The target was the bacterial large ribosomal subunit protein uL24.

Target sequence: MPAPERRTRNSKFGTRNSTMNKLHVKEGDRVRVTAGNSKGEEGKILKVFRKKERVIVEGVNVRVRHVKPNQTHRQGARLEQEQPIHVSNVMPLDSDGEPTRVGRKRIENPDTGKGQWVRYAKTTGEELD

Starting minibinder sequence: QYYEDDEELFYYLIYNLQLYLRYYFYYKMLEDPDGEEGRELKRKYERYYREFERLYREYQRRQ

Co-folded model of the target and the binder:
């Protein structure tokens, strides 16, 4: 028998009960890996898992599988899948291609007139968004 | 899409398999697979799986 009284949590839904974490990186960022087995590698972020604080970086931490379509096929195929790495192990690259810490500042959007938060590279002061 | 060459057909069947596995992996990583992001990922991996399956059947028929 369902208990519908627990449905009233919608009144608090606007308070981000999804535990969304704020991260210094976004999908599309170029990053360098700064720690771990992939240290020094660079690539573009393909996917961010915010709650797990993990990212998929193109060409980084790649797991390879070999498959054959059937027993008589003489040629197999190589399948690749980047494994997630923790966000603390990556830094976005600034306009000079150097890893940077990220600051945030509020600016007025010139198209809408509304304030918005943007990321900027602490190394160069340039906006990343 | 029809591929005349068996090597080309094999390439594209593997291409679709790889994309299916990629988006299925992303889907399995989500905390909320029933949300909008999860539904989008599911549509992607289902599309790639169907295309892989179609190409695989054709490849087997040519063997």
């Amino acid at each position: 028998m369902p208990a519908p009284e627990r449905r009233t949590r919608n009144s608090k839904f606007g308070t981000r009960n999804s535990t969304m974490n704020k991260l210094h990186v976004k999908e599309g960022d170029r990053v360098r890996v700064t720690a771990g087995n992939s240290k020094g590698e660079e690539g573009k972020i393909l996917k961010v898992f915010r709650k797990k604080e993990r990212v998929i970086v193109e060409g980084v931490n790649v797991r390879v599988r070999h498959v054959k379509p059937n027993q008589t096929h003489r040629q197999g195929a190589r399948l690749e899948q980047e494994q997630p790495i923790h966000v603390s192990n990556v830094m976005p690259l600034d306009s000079d291609g150097e890893p940077t810490r990220v600051g945030r500042k509020r600016i007025e959007n010139p198209d809408t007139g509304k304030g918005q938060w943007v990321r900027y590279a602490k190394t160069t002061g340039e906006e990343l968004d | 899409q029809y591929y005349e060459d068996d090597e080309e057909l094999f390439y594209y069947l593997i291409y679709n398999l790889q994309l299916y596995l990629r988006y299925y992996f992303y889907y399995k990583m989500l905390e909320d697979p029933d949300g909008e992001e999860g539904r989008e990922l599911k549509r992607k991996y289902e599309r790639y799986y169907r295309e892989f399956e179609r190409l695989y059947r054709e490849y087997q028929r040519r063997q």

All structures and mutation effects described here were predicted by computer, not measured.

It seemed that Phe10His with Leu41Tyr, placed in the starting binder, was unfavorable to predicted binding. Phe10, on the binder's first helix, had rested against target His73, while Leu41, on the second, had grazed target Lys47. The variant had no reliable pose, so neither mutation could be singled out, and the start remained the running best.

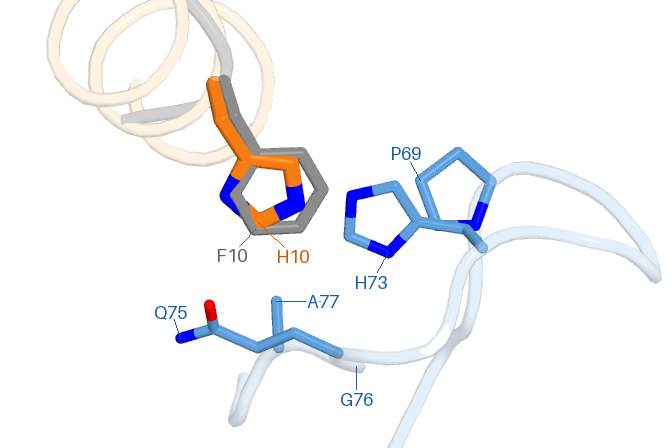
Phe10His overlaid on the earlier pose, with the old side chain gray, the new one orange, and target Pro69, His73 and Ala77 blue. Here and below, any dashes link polar atoms that lie close in one sampled model; only those that persist from model to model count as bonds in the text.

Phe10Glu came next, and its computed consequence for complex formation was a loss. The ring that had met target His73 became a carboxylate, and the binder could not be placed with confidence. This target loop probably preferred a large aromatic surface to a charge.

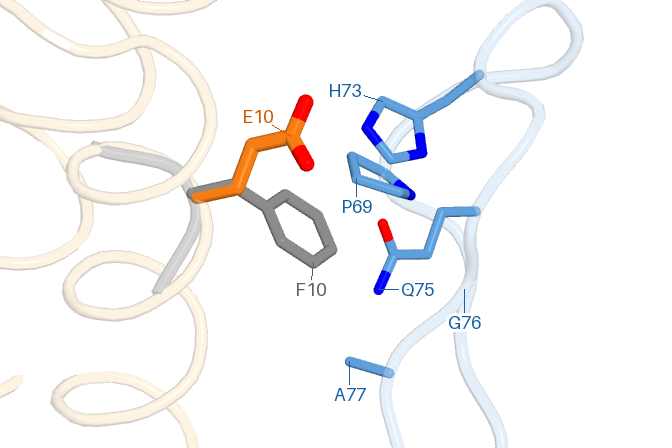
Phe10Glu overlaid on the earlier pose near target His73, Gln75 and Ala77.

When Tyr56Ser was introduced, the predicted verdict for binding was essentially no change. Neither side chain at this second-helix position held a steady contact with the target, which may explain the indifference. Tyrosine stayed.

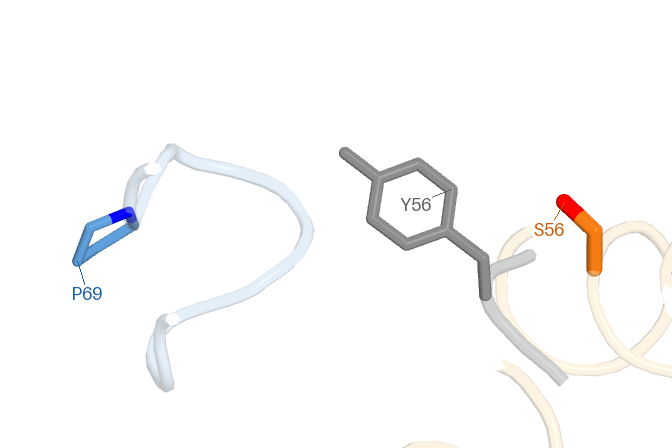
Tyr56Ser shown with target Pro69.

In a word, the prediction for Gln18Phe with Phe25His was worse. On the first helix, Gln18 had lain against target Leu79, and Phe25 against target Gln81 and Pro84. Without a trustworthy new pose, added bulk at one site could not be separated from added polarity at the other.

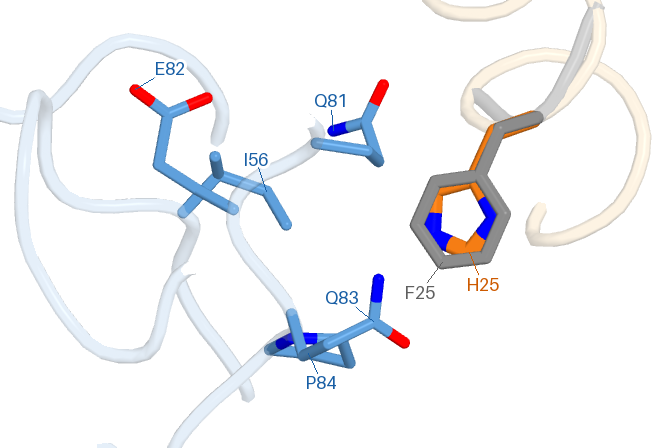
Phe25His overlaid on the earlier pose near target Ile56, Gln81 and Pro84.

The next design combined Ile14Leu, Leu41Phe and Tyr56Trp. It hurt predicted binding. Of the original binder residues, only Ile14 on the first helix had made a firm contact, with target Ala77. All three replacements were hydrophobic, yet no convincing pose emerged to show what had gone amiss.

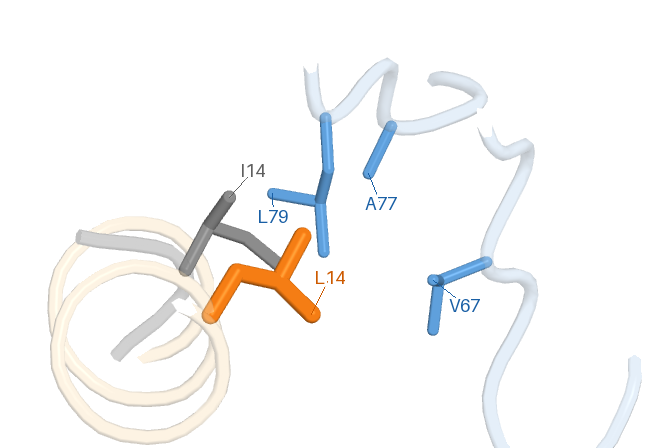
Ile14Leu shown with target Val67, Ala77 and Leu79.

Phe25Trp with Glu31Arg appeared unfavorable to modelled binding. The first mutation enlarged a ring that had met target Gln81 and Pro84, and the second reversed a charge in the binder's connecting loop, beside target Lys51 and Lys52. Crowding and repulsion were both plausible, but the pose was too uncertain to tell.

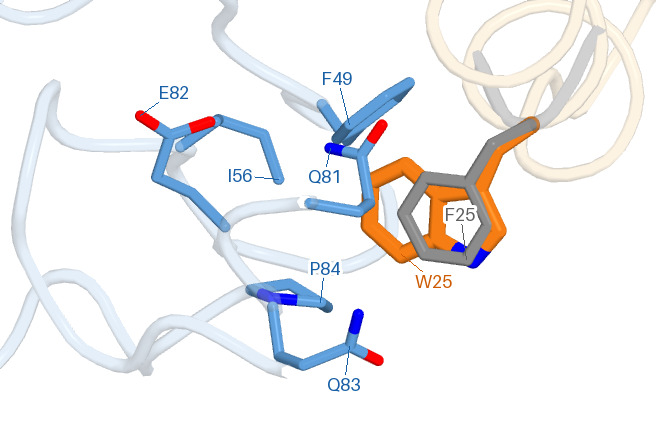
Phe25Trp overlaid on the earlier pose near target Phe49, Gln81 and Pro84.

For Phe10Tyr, Leu21Gln and Arg22Gln together, the predicted consequence was a loss. Binder Phe10 had touched target His73, Leu21 had brushed target Arg65, Leu79 and Gln81, and Arg22 had formed a salt bridge with target Glu82. Neutral glutamine could not preserve that charge pair, a possible cost, though no dependable pose was available.

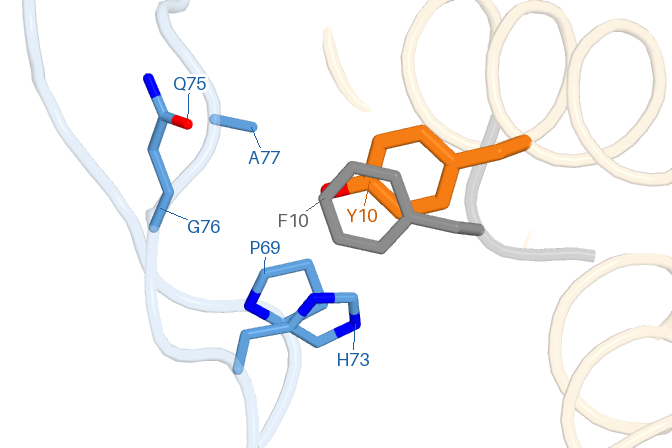
Phe10Tyr shown with target Pro69, His73 and Ala77.

With Tyr26Trp introduced, the computed verdict was improvement. This first-helix residue kept its contacts with target Lys47, Phe49 and Ile56 and also reached target Leu46, while the backbone of binder Leu21 gained a hydrogen bond to target Gln81. The larger indole probably covered this mostly hydrophobic strand surface more fully. This design became the running best.

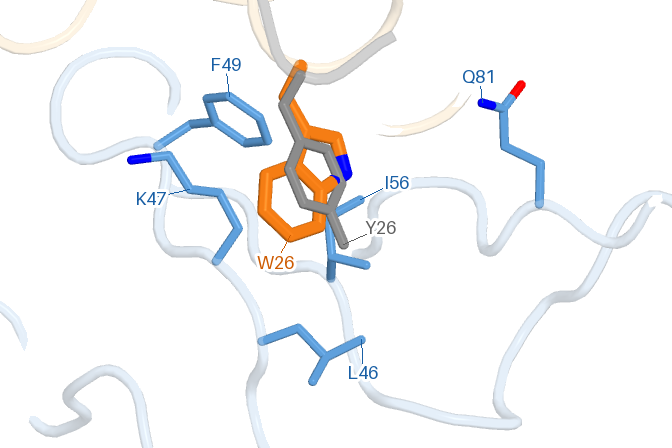
Tyr26Trp shown with target Leu46, Lys47, Phe49 and Ile56.

Summed up briefly, the prediction for Glu31Arg alone was far worse. The binder's loop glutamate had leaned on target Lys51, and with arginine no reliable pose remained. A positive charge was probably repelled by the target's run of Arg50, Lys51 and Lys52.

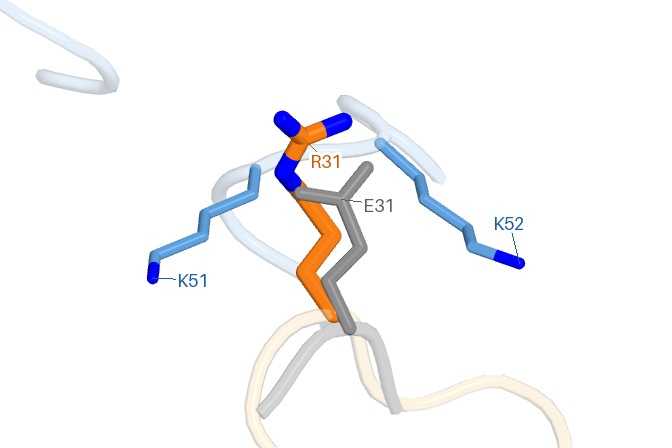
Glu31Arg overlaid on the earlier pose near target Lys51 and Lys52.

Then came Phe25Leu, Glu31Asp and Arg47Glu. Together they greatly helped predicted binding and were carried forward. Binder Leu25 kept target Gln81 but released Pro84, while the shorter Asp31 kept target Lys51 and added a salt bridge to Lys52. Position 47, on the second helix, had no steady contact before or after. The pose shifted, bringing binder Ile14 onto target Leu79 and binder Met29 onto target Lys52 and Arg54. Better seating may explain the gain, but no single mutation could take the credit.

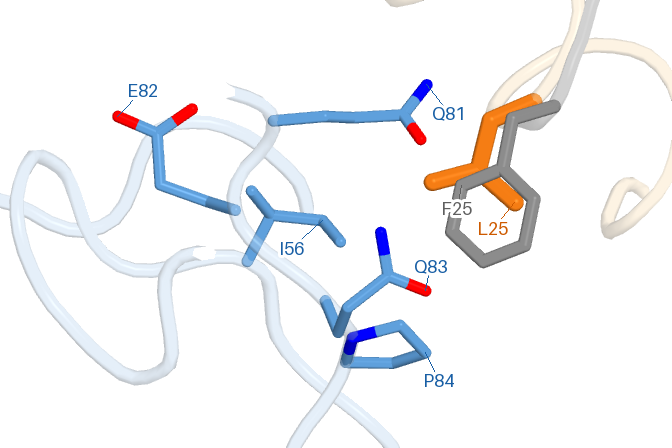
Phe25Leu shown with target Ile56, Gln81 and Pro84.

It seemed that Leu30Ala with Gln60Met, placed in the running best, was favorable to predicted binding. In the binder's loop, Leu30 had pressed against target Phe49, whereas alanine only skimmed Phe49 and Lys52. On the second helix, position 60 traded a hydrogen bond to target Asn70 for packing against Pro69, a suitably nonpolar partner for methionine. Binder Asp31 gained contact with target Arg50, including a hydrogen bond to its backbone, and binder Gln63 reached target His73. Perhaps the trimmed loop settled more closely. Both mutations were kept.

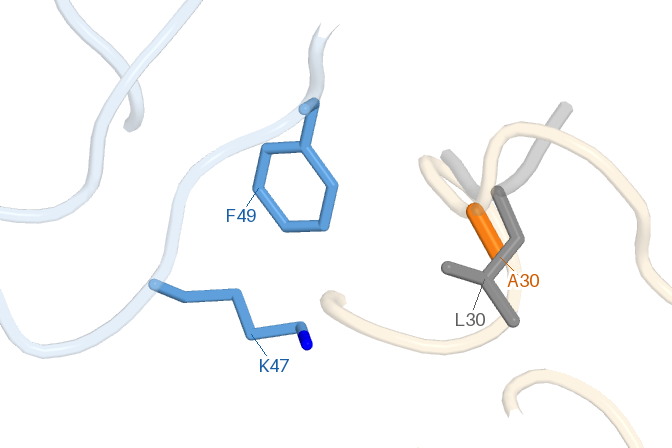
Leu30Ala shown with target Lys47 and Phe49.

The computed consequence of Phe10Ser, Ile14Val and Arg22Leu was a large loss. Binder Phe10 by now covered target Pro69, Gln75, Gly76 and Ala77, but serine merely grazed Gln75. Val14 held target Ala77 without reaching Leu79, and Leu22 gave up the salt bridge to target Glu82. Binder Trp26 also lost target Ile56, and binder Tyr56 lost a hold it had acquired on target Pro69, suggesting that the interface had loosened widely.

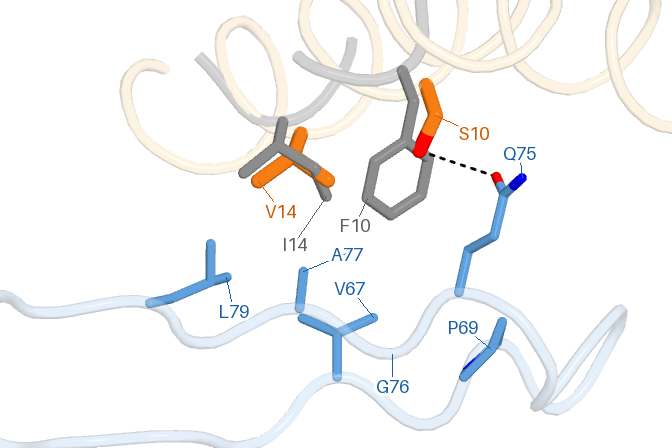
Phe10Ser and Ile14Val shown with target Pro69, Gln75, Ala77 and Leu79.

When Trp26Tyr and Asp31Glu were introduced, the predicted verdict was severe impairment. Tyrosine no longer reached target Leu46. Glutamate still touched target Lys51 but lost Arg50 and the hydrogen bonds to both residues' backbones, and binder Arg22 lost its salt bridge. Since the loop's charge was unchanged, side-chain length may have mattered there, although the smaller ring probably contributed too.

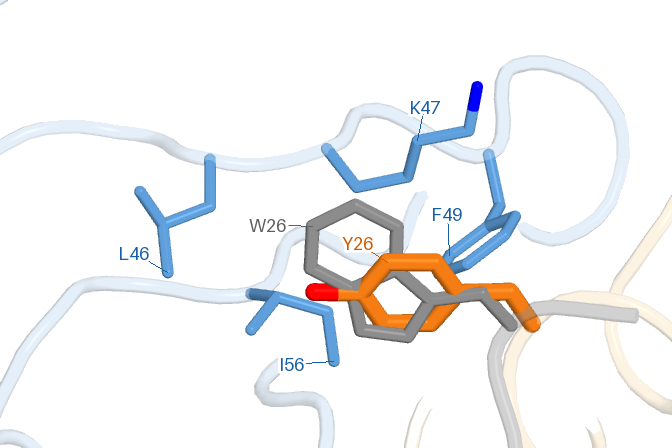
Trp26Tyr shown with target Leu46, Lys47, Phe49 and Ile56.

In short, Arg22Lys with Leu25Lys was predicted to be far worse. Despite keeping the charge, Lys22 failed to pair with target Glu82 and only brushed Gln81. Lys25 exchanged packing against target Gln81 for contact with Pro84 and a hydrogen bond to Gln83. These new contacts apparently did not repay the losses.

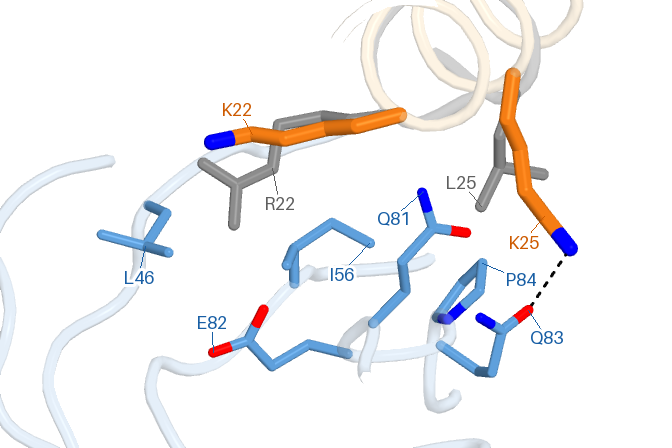
Leu25Lys and Arg22Lys shown with target Gln81, Glu82, Gln83 and Pro84.

Another design brought together Leu25Val, Asp31Asn and Met60Ser. It badly hurt modelled binding. The mutations shortened the side chains that had met target Gln81 and Pro69 and neutralized the one beside target Arg50 and Lys51. Any of these could have mattered, and no credible pose distinguished them.

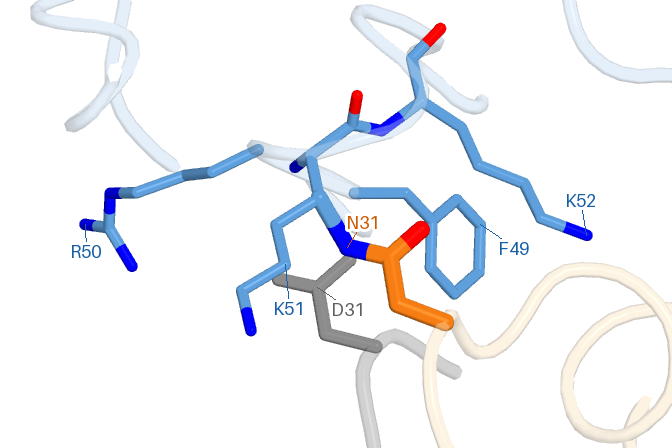
Asp31Asn shown with target Arg50, Lys51 and Lys52.

Phe10Tyr with Leu21Met seemed inconsequential for predicted binding. Tyr10 retained only target Pro69, with which binder Tyr56 lost contact. Met21 preserved the packing against target Arg65 and the backbone hydrogen bond to Gln81, and added Leu79. Gains and losses may have cancelled, and the running best stood.

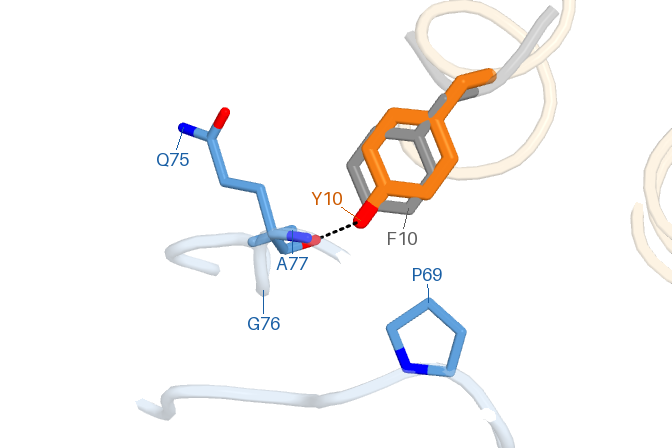
Phe10Tyr shown with target Pro69, Gln75, Gly76 and Ala77.

For Ile14Tyr with Glu37Lys, the expected consequence for complex formation was a large loss. Tyr14 added target Val67 to Ala77 and Leu79, while neighboring contacts rearranged. On the second helix, Glu37 had formed a salt bridge with target Lys47 despite lying near the like-charged target Glu27, whereas lysine found no steady partner. The broken bridge, the bulkier ring or both may have been responsible.

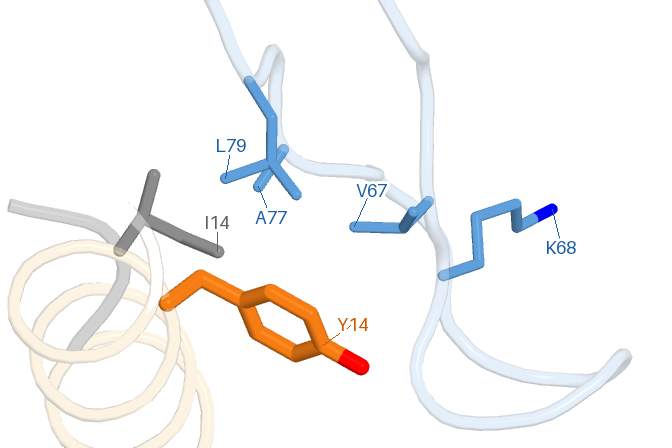
Ile14Tyr shown with target Val67, Ala77 and Leu79.

The best design overall carried Phe25Leu, Tyr26Trp, Leu30Ala, Glu31Asp, Arg47Glu and Gln60Met. It had a confidently modelled interface and was predicted to bind far better than the start.

Final sequence: QYYEDDEELFYYLIYNLQLYLRYYLWYKMADDPDGEEGRELKRKYEEYYREFERLYREYMRRQ

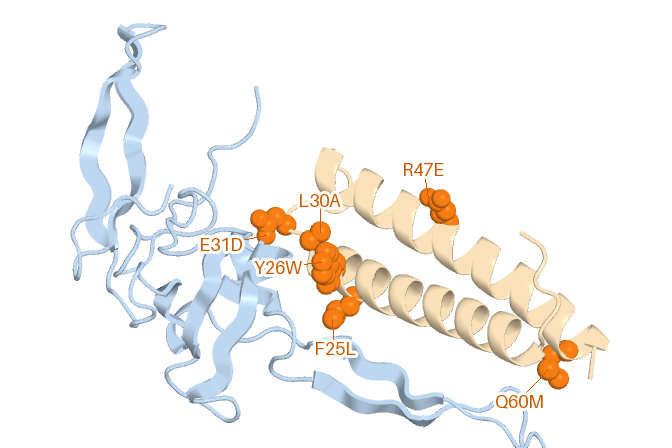
The final complex, with the target pale blue, the binder pale orange and the side chains that differ from the start as orange spheres.

The predictions favored a first helix that laid mostly hydrophobic side chains along the target's strands. Tryptophan at binder position 26, over target Leu46, Lys47, Phe49 and Ile56, was the only gain isolated to one mutation. Less direct evidence supported phenylalanine or perhaps tyrosine at 10 near target Pro69, isoleucine at 14 against target Ala77 and Leu79, leucine or methionine at 21, and leucine at 25 beside target Gln81. Binder Met29, never varied, lay against target Phe49 and Pro84, while binder Tyr56 and Met60 covered target Pro69.

Around this packing, the predictions favored matched charges: a short acidic aspartate at 31 facing target Arg50 and Lys51, arginine at 22 for target Glu82, and glutamate at 37 for target Lys47. They most clearly disfavored arginine at 31 and glutamate at 10. Designs that shrank the side chains at 10 and 14, or broke either salt bridge, also fared poorly, although those mutations always came in combination.